# Mutating a nanobody against a Donghicola pyrophosphokinase

The target was 2-amino-4-hydroxy-6-hydroxymethyldihydropteridine pyrophosphokinase from Donghicola, an enzyme of folate synthesis.

Target sequence: MKKYNQVIFSIGGNQEQEVSKNIELQLKVANLFSRSHVFPTAVSKFYLTPAFPAGIGADFVNCAISAMTPLDPSDVLQLCHQIEAEFGRKRIVRWGERVIDIDLISFNDRVLPDMVAYCNWRDLSLEEQRVKAPEHLILPHPRVQDRAFVLVPLLDIAPEWVHPVLKRSARELLNDLPPEEVDSVRAIEGSRVVNYPEPV

Starting nanobody: QVQLVESGGGLVQAGGSLRLSCVVSGSTFRYSDMGWYRQAPGKQRELVAAIVSVGTTDYVDSVKGRFTISKDNAKKTVYLQMNSLKPEDTADYFCNLRLSGLWRVEVWGQGTQVTVSS

A model of the two together, with the target as the first chain:
């Protein structure tokens, strides 16, 4: 029988297109995943978050996707980049705009490449975080605990997800964030969690 | 630390050509969005050309057909080929690298001066 890994993704987009079109594009990510052996189990509601600083560009649309996959972490990351590239082919870079960003949040309870490297990336100062980027996959994503626009949608699909290093649930991590940051992540009216059957 | 080093600027007569290079170190270059920006004296910095991770490009209207952005993943280098240069192209040219999503990295080079004489 096939062995499946549990993965979580964060999806975001910042475009001048209507919110409904951005939602459509993000749902296409789930479809493209399933064609490539990453089988979605849930898609969160969609959220609107303000551009930062205010007035710089269109607001972001964010969601989270949980999935099961037989792929290993590097193959999943490569797939994320391939899907991002697919959408980039049909759009033009503009000031402050992003079509679709796909971030791998977690892969089972793996800590990659190892605990020391993970902690070094997690513990970067704010100044360092602006100018340093890894050349290798770091999991769980070392910024997840700092981003309301990731944690808020994550609660829809995995509220009891436990961070494999911090040993805190998604809900506990969200509670640590400033209330004004959390409140700025607003559910888009009418959006609902979409659930999928587990793969056989 | 991500570092960007531009080169290739200089003085050129109108109608001439220059090729700018931006060598990148310390990043996941293949998956980064890259751009060339310029700033003329007394003006705001403006995007000139961009190339996203997949290779899709975009240009400001004033340079379309004259400028070409490209990248070489093996050399971690982004190029701006500037043809049919005009005096209004005179500016400091800056390379920019972005990693969006949760990383939110943005790095600028120091710039290279392009001067187009009439």
């Amino acid at each position: 029988m096939k062995k499946y890994n549990q993965v979580i993704f964060s999806i975001g987009g910042n475009q001048e297109q209507e919110v409904s079109k951005n939602i459509e594009l993000q749902l296409k990510v789930a479809n493209l995943f399933s064609r490539s052996h990453v089988f979605p189990t849930a898609v969160s509601k969609f959220y609107l978050t303000p551009a930062f600083p205010a007035g710089i560009g269109a607001d972001f649309v964010n969601c989270a996707i949980s999935a099961m996959t037989p792929l290993d972490p590097s193959d999943v990351l490569q797939l994320c980049h391939q899907i991002e590239a697919e959408f980039g082919r049909k759009r033009i870079v503009r000031w402050g705009e992003r079509v679709i960003d796909i971030d791998l949040i977690s892969f089972n309870d793996r800590v990659l490449p190892d605990m020391v490297a993970y902690c070094n990336w997690r513990d970067l100062s704010l100044e360092e975080q602006r100018v340093k980027a890894p050349e290798h996959l770091i999991l769980p994503h070392p910024r997840v605990q700092d981003r309301a626009f990731v944690l808020v949608p994550l609660l829809d699909i995995a509220p009891e997800w436990v961070h494999p290093v911090l040993k805190r649930s998604a809900r506990e991590l969200l509670n640590d964030l400033p209330p004004e940051e959390v409140d700025s992540v607003r559910a888009i009216e009418g959006s609902r969690v979409v659930n999928y059957p587990e793969p056989v | 630390q991500v570092q960007l080093v531009e080169s290739g600027g200089g003085l050129v007569q109108a109608g001439g050509s220059l090729r700018l290079s931006c060598v990148v170190s310390g990043s996941t270059f293949r998956y980064s969005d890259m751009g060339w920006y310029r700033q003329a004296p007394g003006k705001q910095r403006e995007l000139v050309a961009a190339i996203v991770s997949v290779g899709t490009t975009d240009y400001v209207d004033s340079v379309k057909g004259r400028f070409t952005i490209s990248k070489d993943n093996a050399k971690k280098t982004v190029y701006l080929q500037m043809n049919s240069l005009k005096p209004e192209d005179t500016a400091d040219y800056f390379c920019n690298l972005r990693l969006s999503g949760l990383w939110r990295v943005e790095v600028w080079g120091q710039g290279t001066q392009v001067t187009v004489s009439s």

The site included target His81, Trp95 and Arg98, a strand bearing Asp101 and Asp103, and the stretch from Arg130 to Val150, where much of the nanobody's CDR3 loop rested. Numbering runs sequentially along each chain, without an antibody scheme. Nothing was assayed, and all structures and effects on binding were predicted by a model.

## Ser100Asn, Leu102Asn, Trp103Thr

Tried these CDR3 mutations together; predicted binding dropped sharply. Ser100 had hydrogen-bonded to target Asp101, Leu102 had lain against target Phe149 and Val150, and Trp103 had nestled among target Trp121, Pro134, Ile138, His141 and Pro142. The candidate could not be placed reliably. Losing so much hydrophobic surface was a plausible cause, though no mutation was isolated.

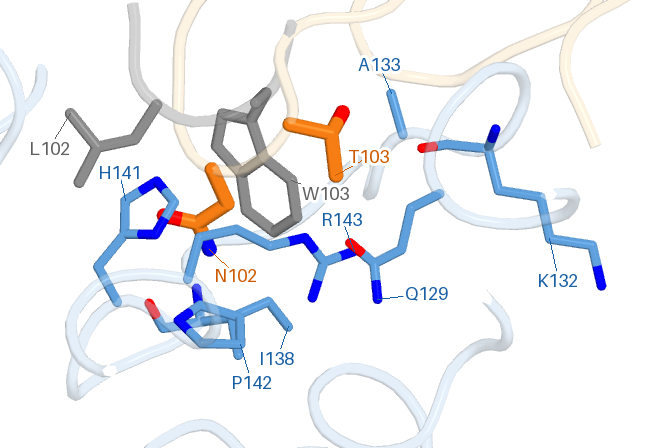
Leu102Asn and Trp103Thr, laid onto the earlier pose near target Ile138, His141 and Pro142, with old side chains gray, new ones orange and target residues blue. Here and below, any dashes link polar atoms that lie close in one sampled model; the text counts only contacts that most of the models share.

## Val54Met, Leu99Tyr, Arg104Trp

One would expect this candidate to bind about as tightly as the running best. Met54 in CDR2 and Tyr99 in CDR3 made fuller contact with target Ala85 and Ala133, respectively. Trp104 removed a positive charge near target Arg147, kept contact with target Phe149 and reached Phe52. The added contact brought no net gain, and the starting design stayed.

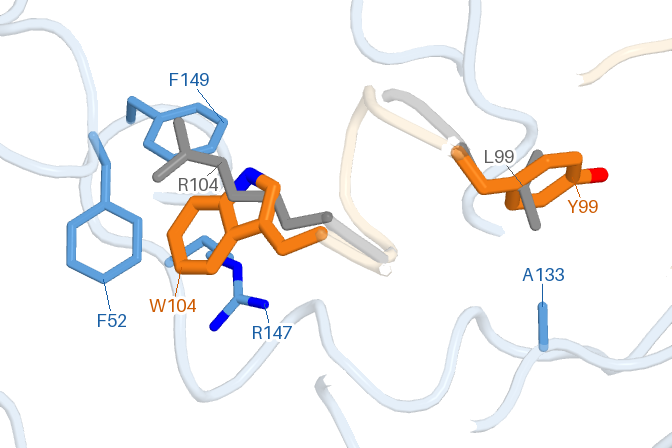
Arg104Trp and Leu99Tyr beside target Phe52, Ala133, Arg147 and Phe149.

## Leu99Ile

The binder bearing Leu99Ile was predicted to stick better than the running best, and replaced it. Both side chains only grazed target Ala133, so the contacts did not explain the gain. Isoleucine branches closer to the backbone and may have steadied CDR3.

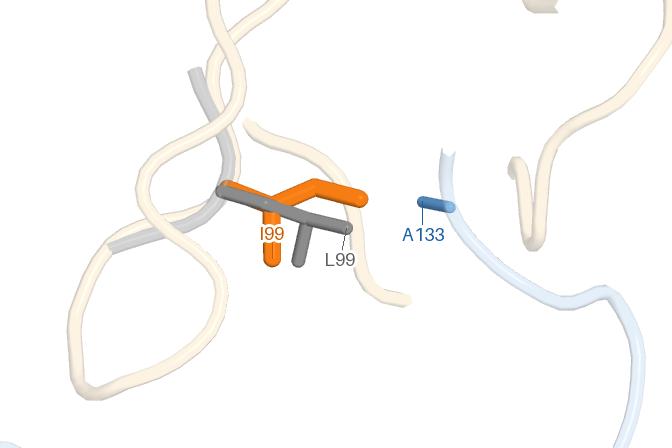
Leu99Ile beside target Ala133.

## Gly26Ser, Ser27Gly, Arg30Val

With these CDR1 mutations in place, the target was engaged about as well as by the running best, per model. Positions 26 and 27 skimmed the target around Glu135 before and after, and neither arginine nor valine at 30 made lasting contact. Little changed at the interface, and the mutations were not kept.

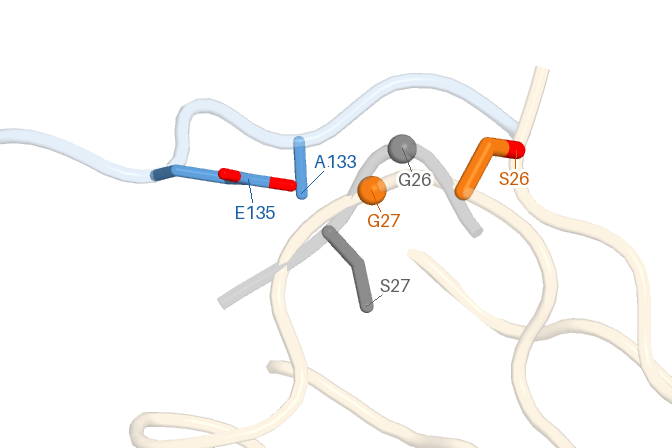
Ser27Gly and Gly26Ser near target Ala133 and Glu135.

## Asp33Gly, Arg98His, Leu102Val

Tried this combination; binding held steady, per model, and the running best stayed. Gly33 in CDR1 gave up salt bridges to target Arg89 and Arg98, and His98 in CDR3 lost the hydrogen bond to the backbone of target Trp95. Val102 no longer reached target Phe149 but preserved backbone hydrogen bonds to Asp103 and Arg147. The nanobody settled differently, and a new bond from its Trp103 backbone to target Arg147 may have offset some losses.

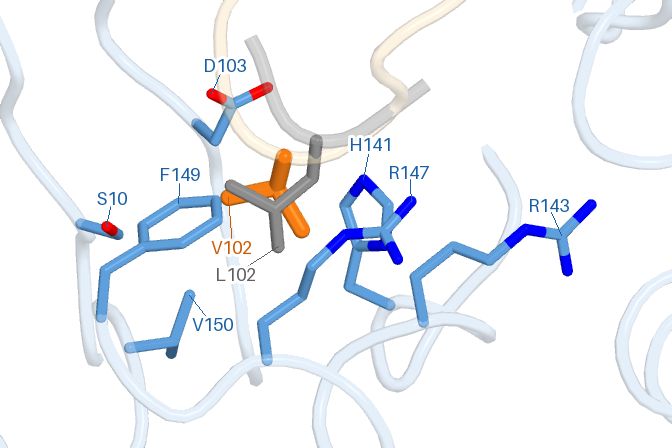
Leu102Val among target Asp103, His141, Arg147, Phe149 and Val150.

## Ser27His, Arg98Phe, Leu102Ser

One would expect this variant to bind about as tightly as the running best, so it was not adopted. His27 hydrogen-bonded to the backbone of target Glu135, while Phe98 lost the bond to target Trp95. Ser102 retained the backbone bonds and traded contact with target Val150 for hydrogen bonds to Asp103 and His141. The binder also moved, bringing its Phe29 against target Leu77 and Pro134. Gains and losses apparently balanced.

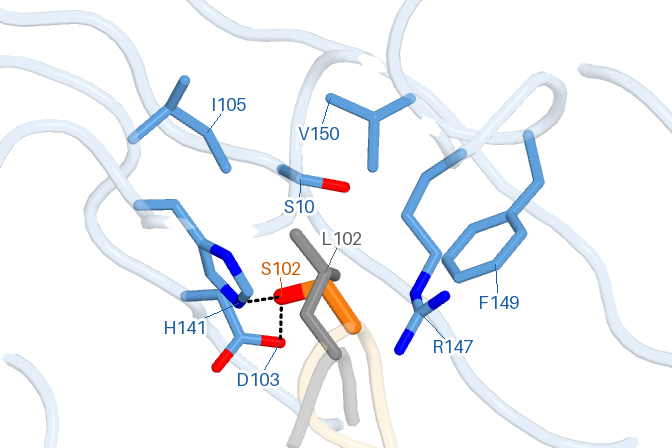
Leu102Ser among target Asp103, His141, Phe149 and Val150.

## Asn96Phe, Ser100Asn, Gly101Trp

The binder bearing these CDR3 mutations was predicted to stick less well than the running best and was set aside. Phe96 leaned on target Trp95, Asn100 hydrogen-bonded to target Asp103 instead of Arg98 and Asp101, and Trp101 reached target Ala51, Phe52, Phe60 and Phe149. However, binder Leu102 lost its backbone bond to target Asp103, and binder Arg104 left Phe149. The added bulk may have displaced the loop's existing contacts.

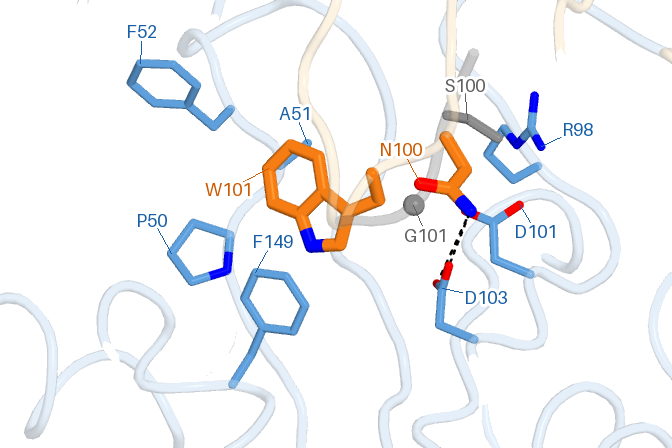
Gly101Trp and Ser100Asn near target Phe52, Asp101, Asp103 and Phe149.

## Arg104Gly

With Arg104Gly in place, modelled engagement was weaker than with the running best, which stayed. Arginine had rested against target Phe52 and Phe149, despite the like charge of nearby Arg147. Glycine only brushed target Arg130, and backbone hydrogen bonds from binder Gly101, Leu102 and Glu106 disappeared. Since tryptophan had been tolerated alongside other mutations, a large side chain here probably mattered more than charge, both covering the aromatic rings and bracing the loop.

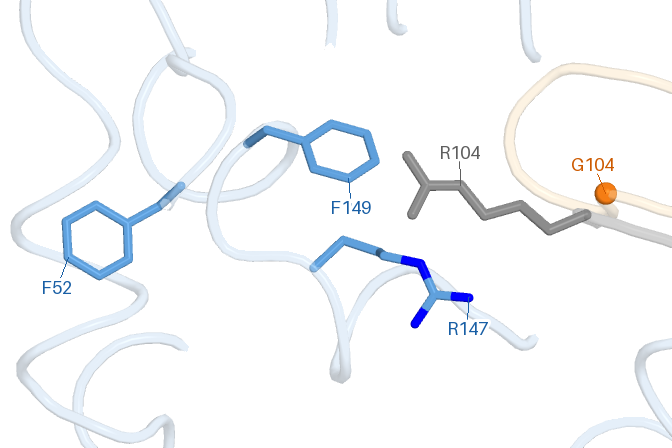
Arg104Gly beside target Phe52, Arg147 and Phe149.

## Gly26Val, Tyr59Glu, Leu102Ser

Tried these three; binding fell steeply, per model, and none was kept. Val26 in CDR1 lost a faint contact with target Ala133 and Glu135, and Glu59 in CDR2 lost one with target Ile92. Ser102 held its backbone bonds but reached neither target Phe149 nor Val150. The same serine had been tolerated earlier, so its new partners or the poorer hydrophobic contact may have made the difference.

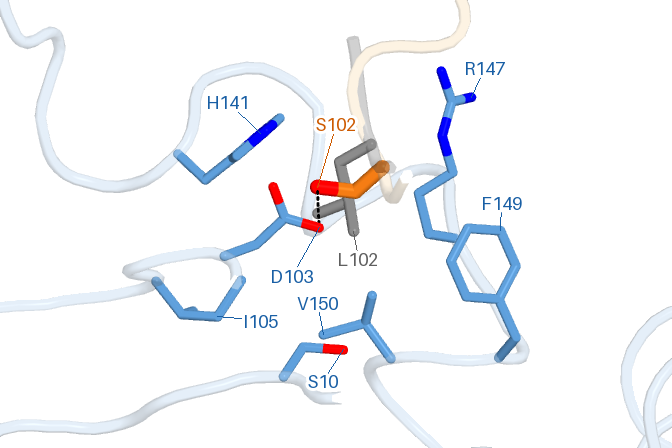
Leu102Ser with target Asp103, His141, Arg147, Phe149 and Val150.

## Val54Leu

One would expect Val54Leu to leave binding about as tight as in the running best. The longer CDR2 side chain kept contact with target Ala85 and extended along the helix to Gln82. That extra reach seemed to count for little, and valine stayed.

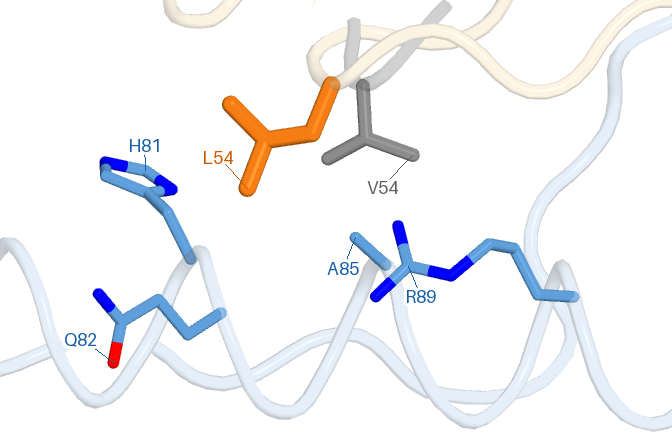
Val54Leu near target His81, Gln82 and Ala85.

## Val54Gln

The binder bearing Val54Gln was predicted to stick about as well as the running best and was not carried forward. Glutamine also lay against target Ala85, while hydrogen bonds from CDR1 rearranged. With polar and hydrophobic residues both accepted, position 54 looked permissive.

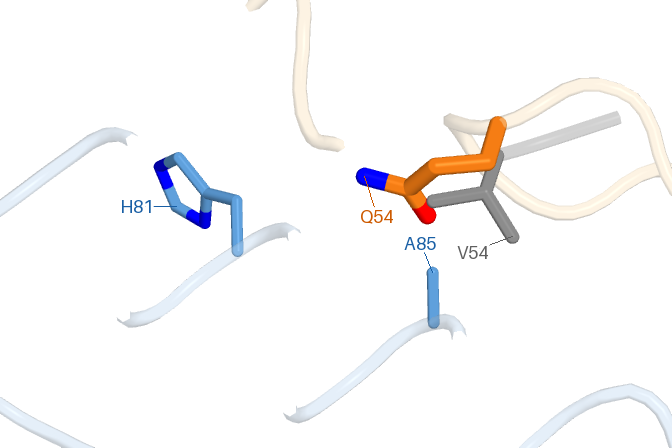
Val54Gln beside target His81 and Ala85.

## Val105Pro

With Val105Pro in place, predicted engagement was far worse than with the running best. Valine in CDR3 had sat against target Val131 and Ala133, whereas the proline candidate had no dependable binding position and was dropped. Proline restricts the backbone and lacks an amide hydrogen, which may have distorted the stretch where neighbouring binder Glu106 paired with the backbone of target Arg130.

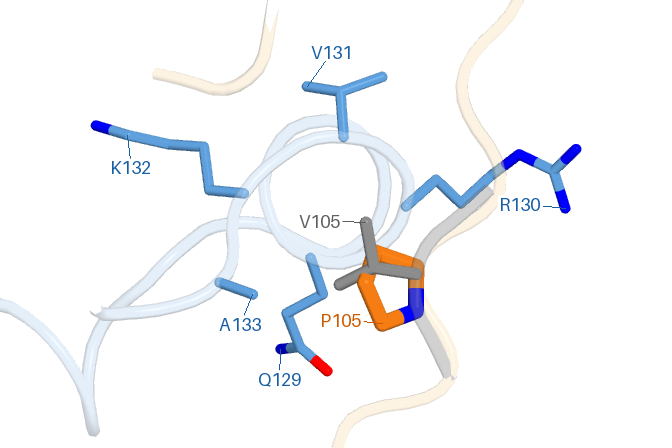
Val105Pro beside target residues Gln129 to Ala133.

## Thr28Ser, Gly35Leu, Ala50Asp

Tried this set; predicted binding rose greatly, and the candidate became the running best. Positions 35 in CDR1 and 50 in CDR2 had made no lasting target contact. Now Leu35 lay against target Arg89, and Asp50 formed salt bridges with target Arg89 and Arg91. Ser28 gave up threonine's hydrogen bonds to the backbone of target Pro134 and Glu135, and binder Ser100 lost its bonds too, while binder Tyr31 gained contact with target Leu77, His136 and Leu137. Matching the arginines with an acid was an attractive explanation, but the credit belonged to the set.

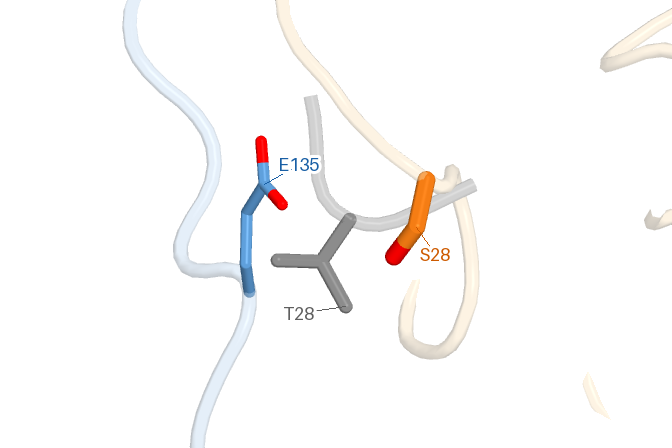
Thr28Ser near target Glu135, with the old binder laid onto the new pose.

## Val105Pro with Ser28, Leu35 and Asp50 present

One would expect this variant to bind far more weakly than the running best, so valine stayed. Valine had contacted target Val131 and Lys132; proline met Val131 and Ala133. Elsewhere, binder Tyr31 lost its hold on target His136 and Leu137. Because proline still touched the target, the cost more likely came from altered backbone geometry.

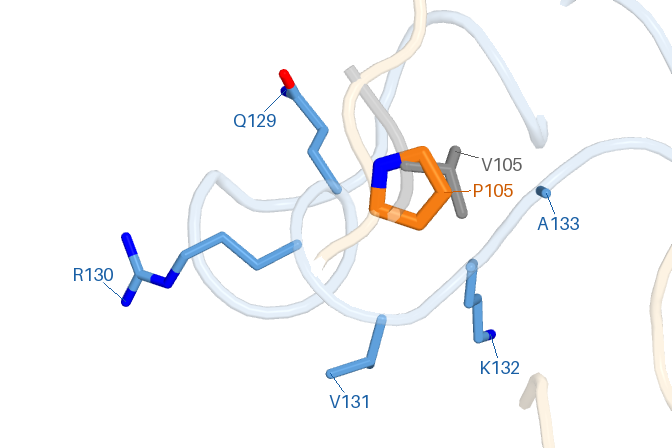
Val105Pro near target Val131, Lys132 and Ala133.

## Arg30Phe, Val52Thr, Thr56Tyr

The binder bearing these mutations was predicted to stick better than the running best and took its place. Where Arg30 had made no stable contact, Phe30 lay against target Leu77, Glu135, His136 and Leu137. In CDR2, Thr52 and Tyr56 turned glancing contacts with target Ala85 into firm ones, and Tyr56 also reached Glu86. The aromatic rings plausibly covered unused surface, though their separate contributions were unknown.

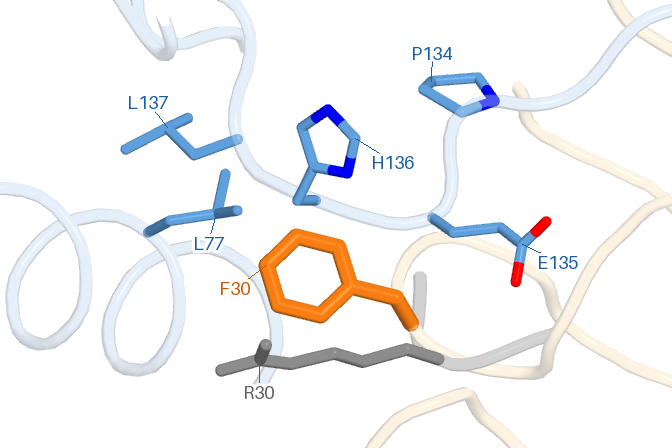
Arg30Phe against target Leu77, Glu135, His136 and Leu137.

## Ser28Val, Thr52Trp, Glu106Ser

With these in place, modelled engagement was much poorer than with the running best, and they were discarded. Val28 still touched target Glu135, and Ser106 in CDR3 preserved the backbone pairing with target Arg130. Trp52 spread beyond target Ala85 to Glu84, Gly88, Arg89 and Arg98. Meanwhile, binder Ser27 lost target Ala133 and framework Gln44 lost target Arg94. The large ring may have crowded the interface, but it was not tested alone.

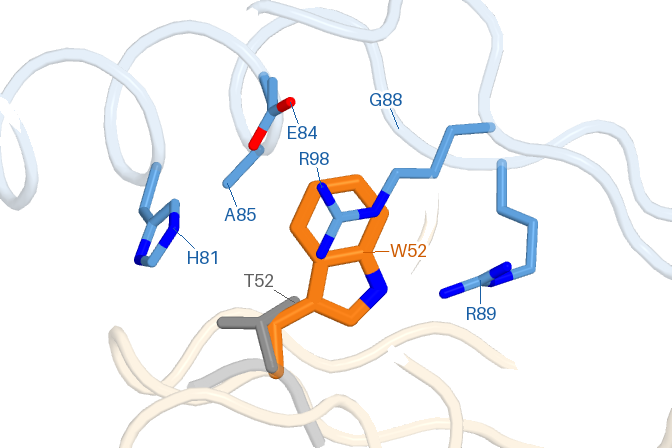
Thr52Trp among target Glu84, Ala85, Gly88, Arg89 and Arg98.

## Ser28Ile, Tyr56Ile, Val105Pro

Tried this trio; binding dropped heavily, per model, and the running best stayed. Ser28 had touched target Glu135, Tyr56 target Ala85 and Glu86, and Val105 target Val131 and Lys132. No trustworthy complex emerged to show the new contacts. Proline had been damaging alone and could have accounted for this, leaving the isoleucines' effects unresolved.

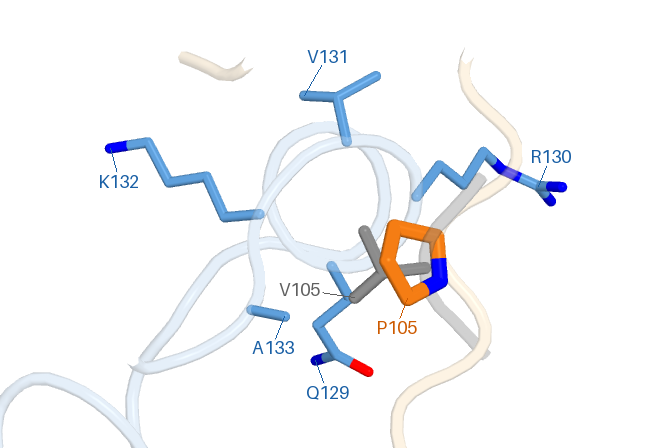
Val105Pro alongside target residues Gln129 to Ala133.

## Phe30Asp, Asp33Asn, Leu102Tyr

One would expect this candidate to bind much more weakly than the running best, and it was not kept. Its placement was too uncertain to assign contacts. Asp30 replaced a ring near target Leu77 and Glu135 with a negative charge, and Asn33 removed the charge paired with target Arg89 and Arg98. Tyr102 may have been too large for the space by target His141, Phe149 and Val150. Any of these could have contributed.

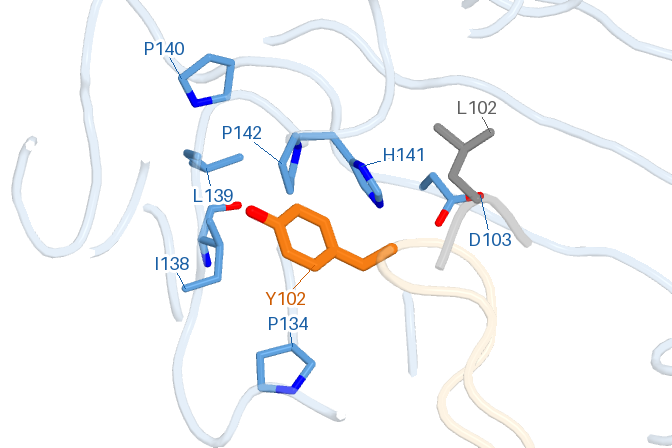
Leu102Tyr laid onto the earlier pose, near target Asp103, Ile138, His141 and Pro142.

## The overall best design

The best design carried Thr28Ser, Arg30Phe, Gly35Leu, Ala50Asp, Val52Thr, Thr56Tyr and Leu99Ile. It was predicted to bind far better than the start, with a confidently modelled interface.

Final nanobody: QVQLVESGGGLVQAGGSLRLSCVVSGSSFFYSDMLWYRQAPGKQRELVADITSVGYTDYVDSVKGRFTISKDNAKKTVYLQMNSLKPEDTADYFCNLRISGLWRVEVWGQGTQVTVSS

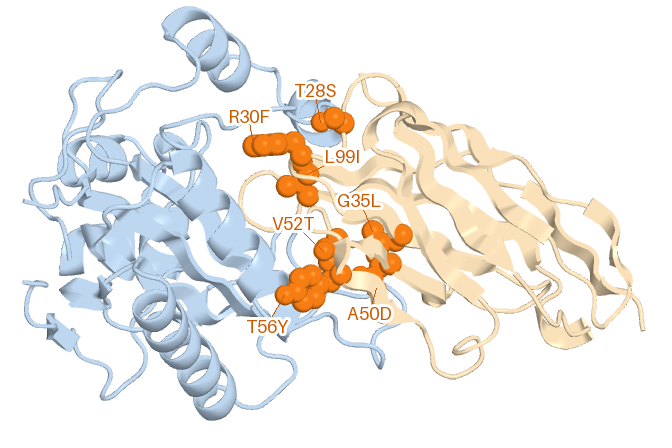
The whole final complex, with the target pale blue, the binder pale orange and side chains differing from the start as orange spheres.

## What the predictions favor

In CDR3, the predictions favored isoleucine at 99, a large side chain at 104 and valine at 105. Binder Trp103 stayed among target Trp121, Ile138 and Pro142, and was never changed alone. Binder Gly101, Leu102 and Glu106 supplied backbone hydrogen bonds to target Asp101, Asp103 and Arg130, respectively, with valine or serine at 102 tolerated in some combinations.

Outside CDR3, they favored, as sets, leucine at 35 and an acid at 50 facing target Arg89 and Arg91, and aromatics at 30 and 56 covering the Leu77–Leu137 patch and the Ala85 helix. Small residues at 28 and 52 came with those gains, while position 54 accepted varied side chains.

The clearest things to avoid were proline at 105 and glycine at 104. Tryptophan at 52 or 101, tyrosine at 102 and small polar residues replacing both 102 and 103 were also suspect, though seen only with other mutations. More contact did not reliably improve predicted binding, particularly when existing backbone hydrogen bonds were lost.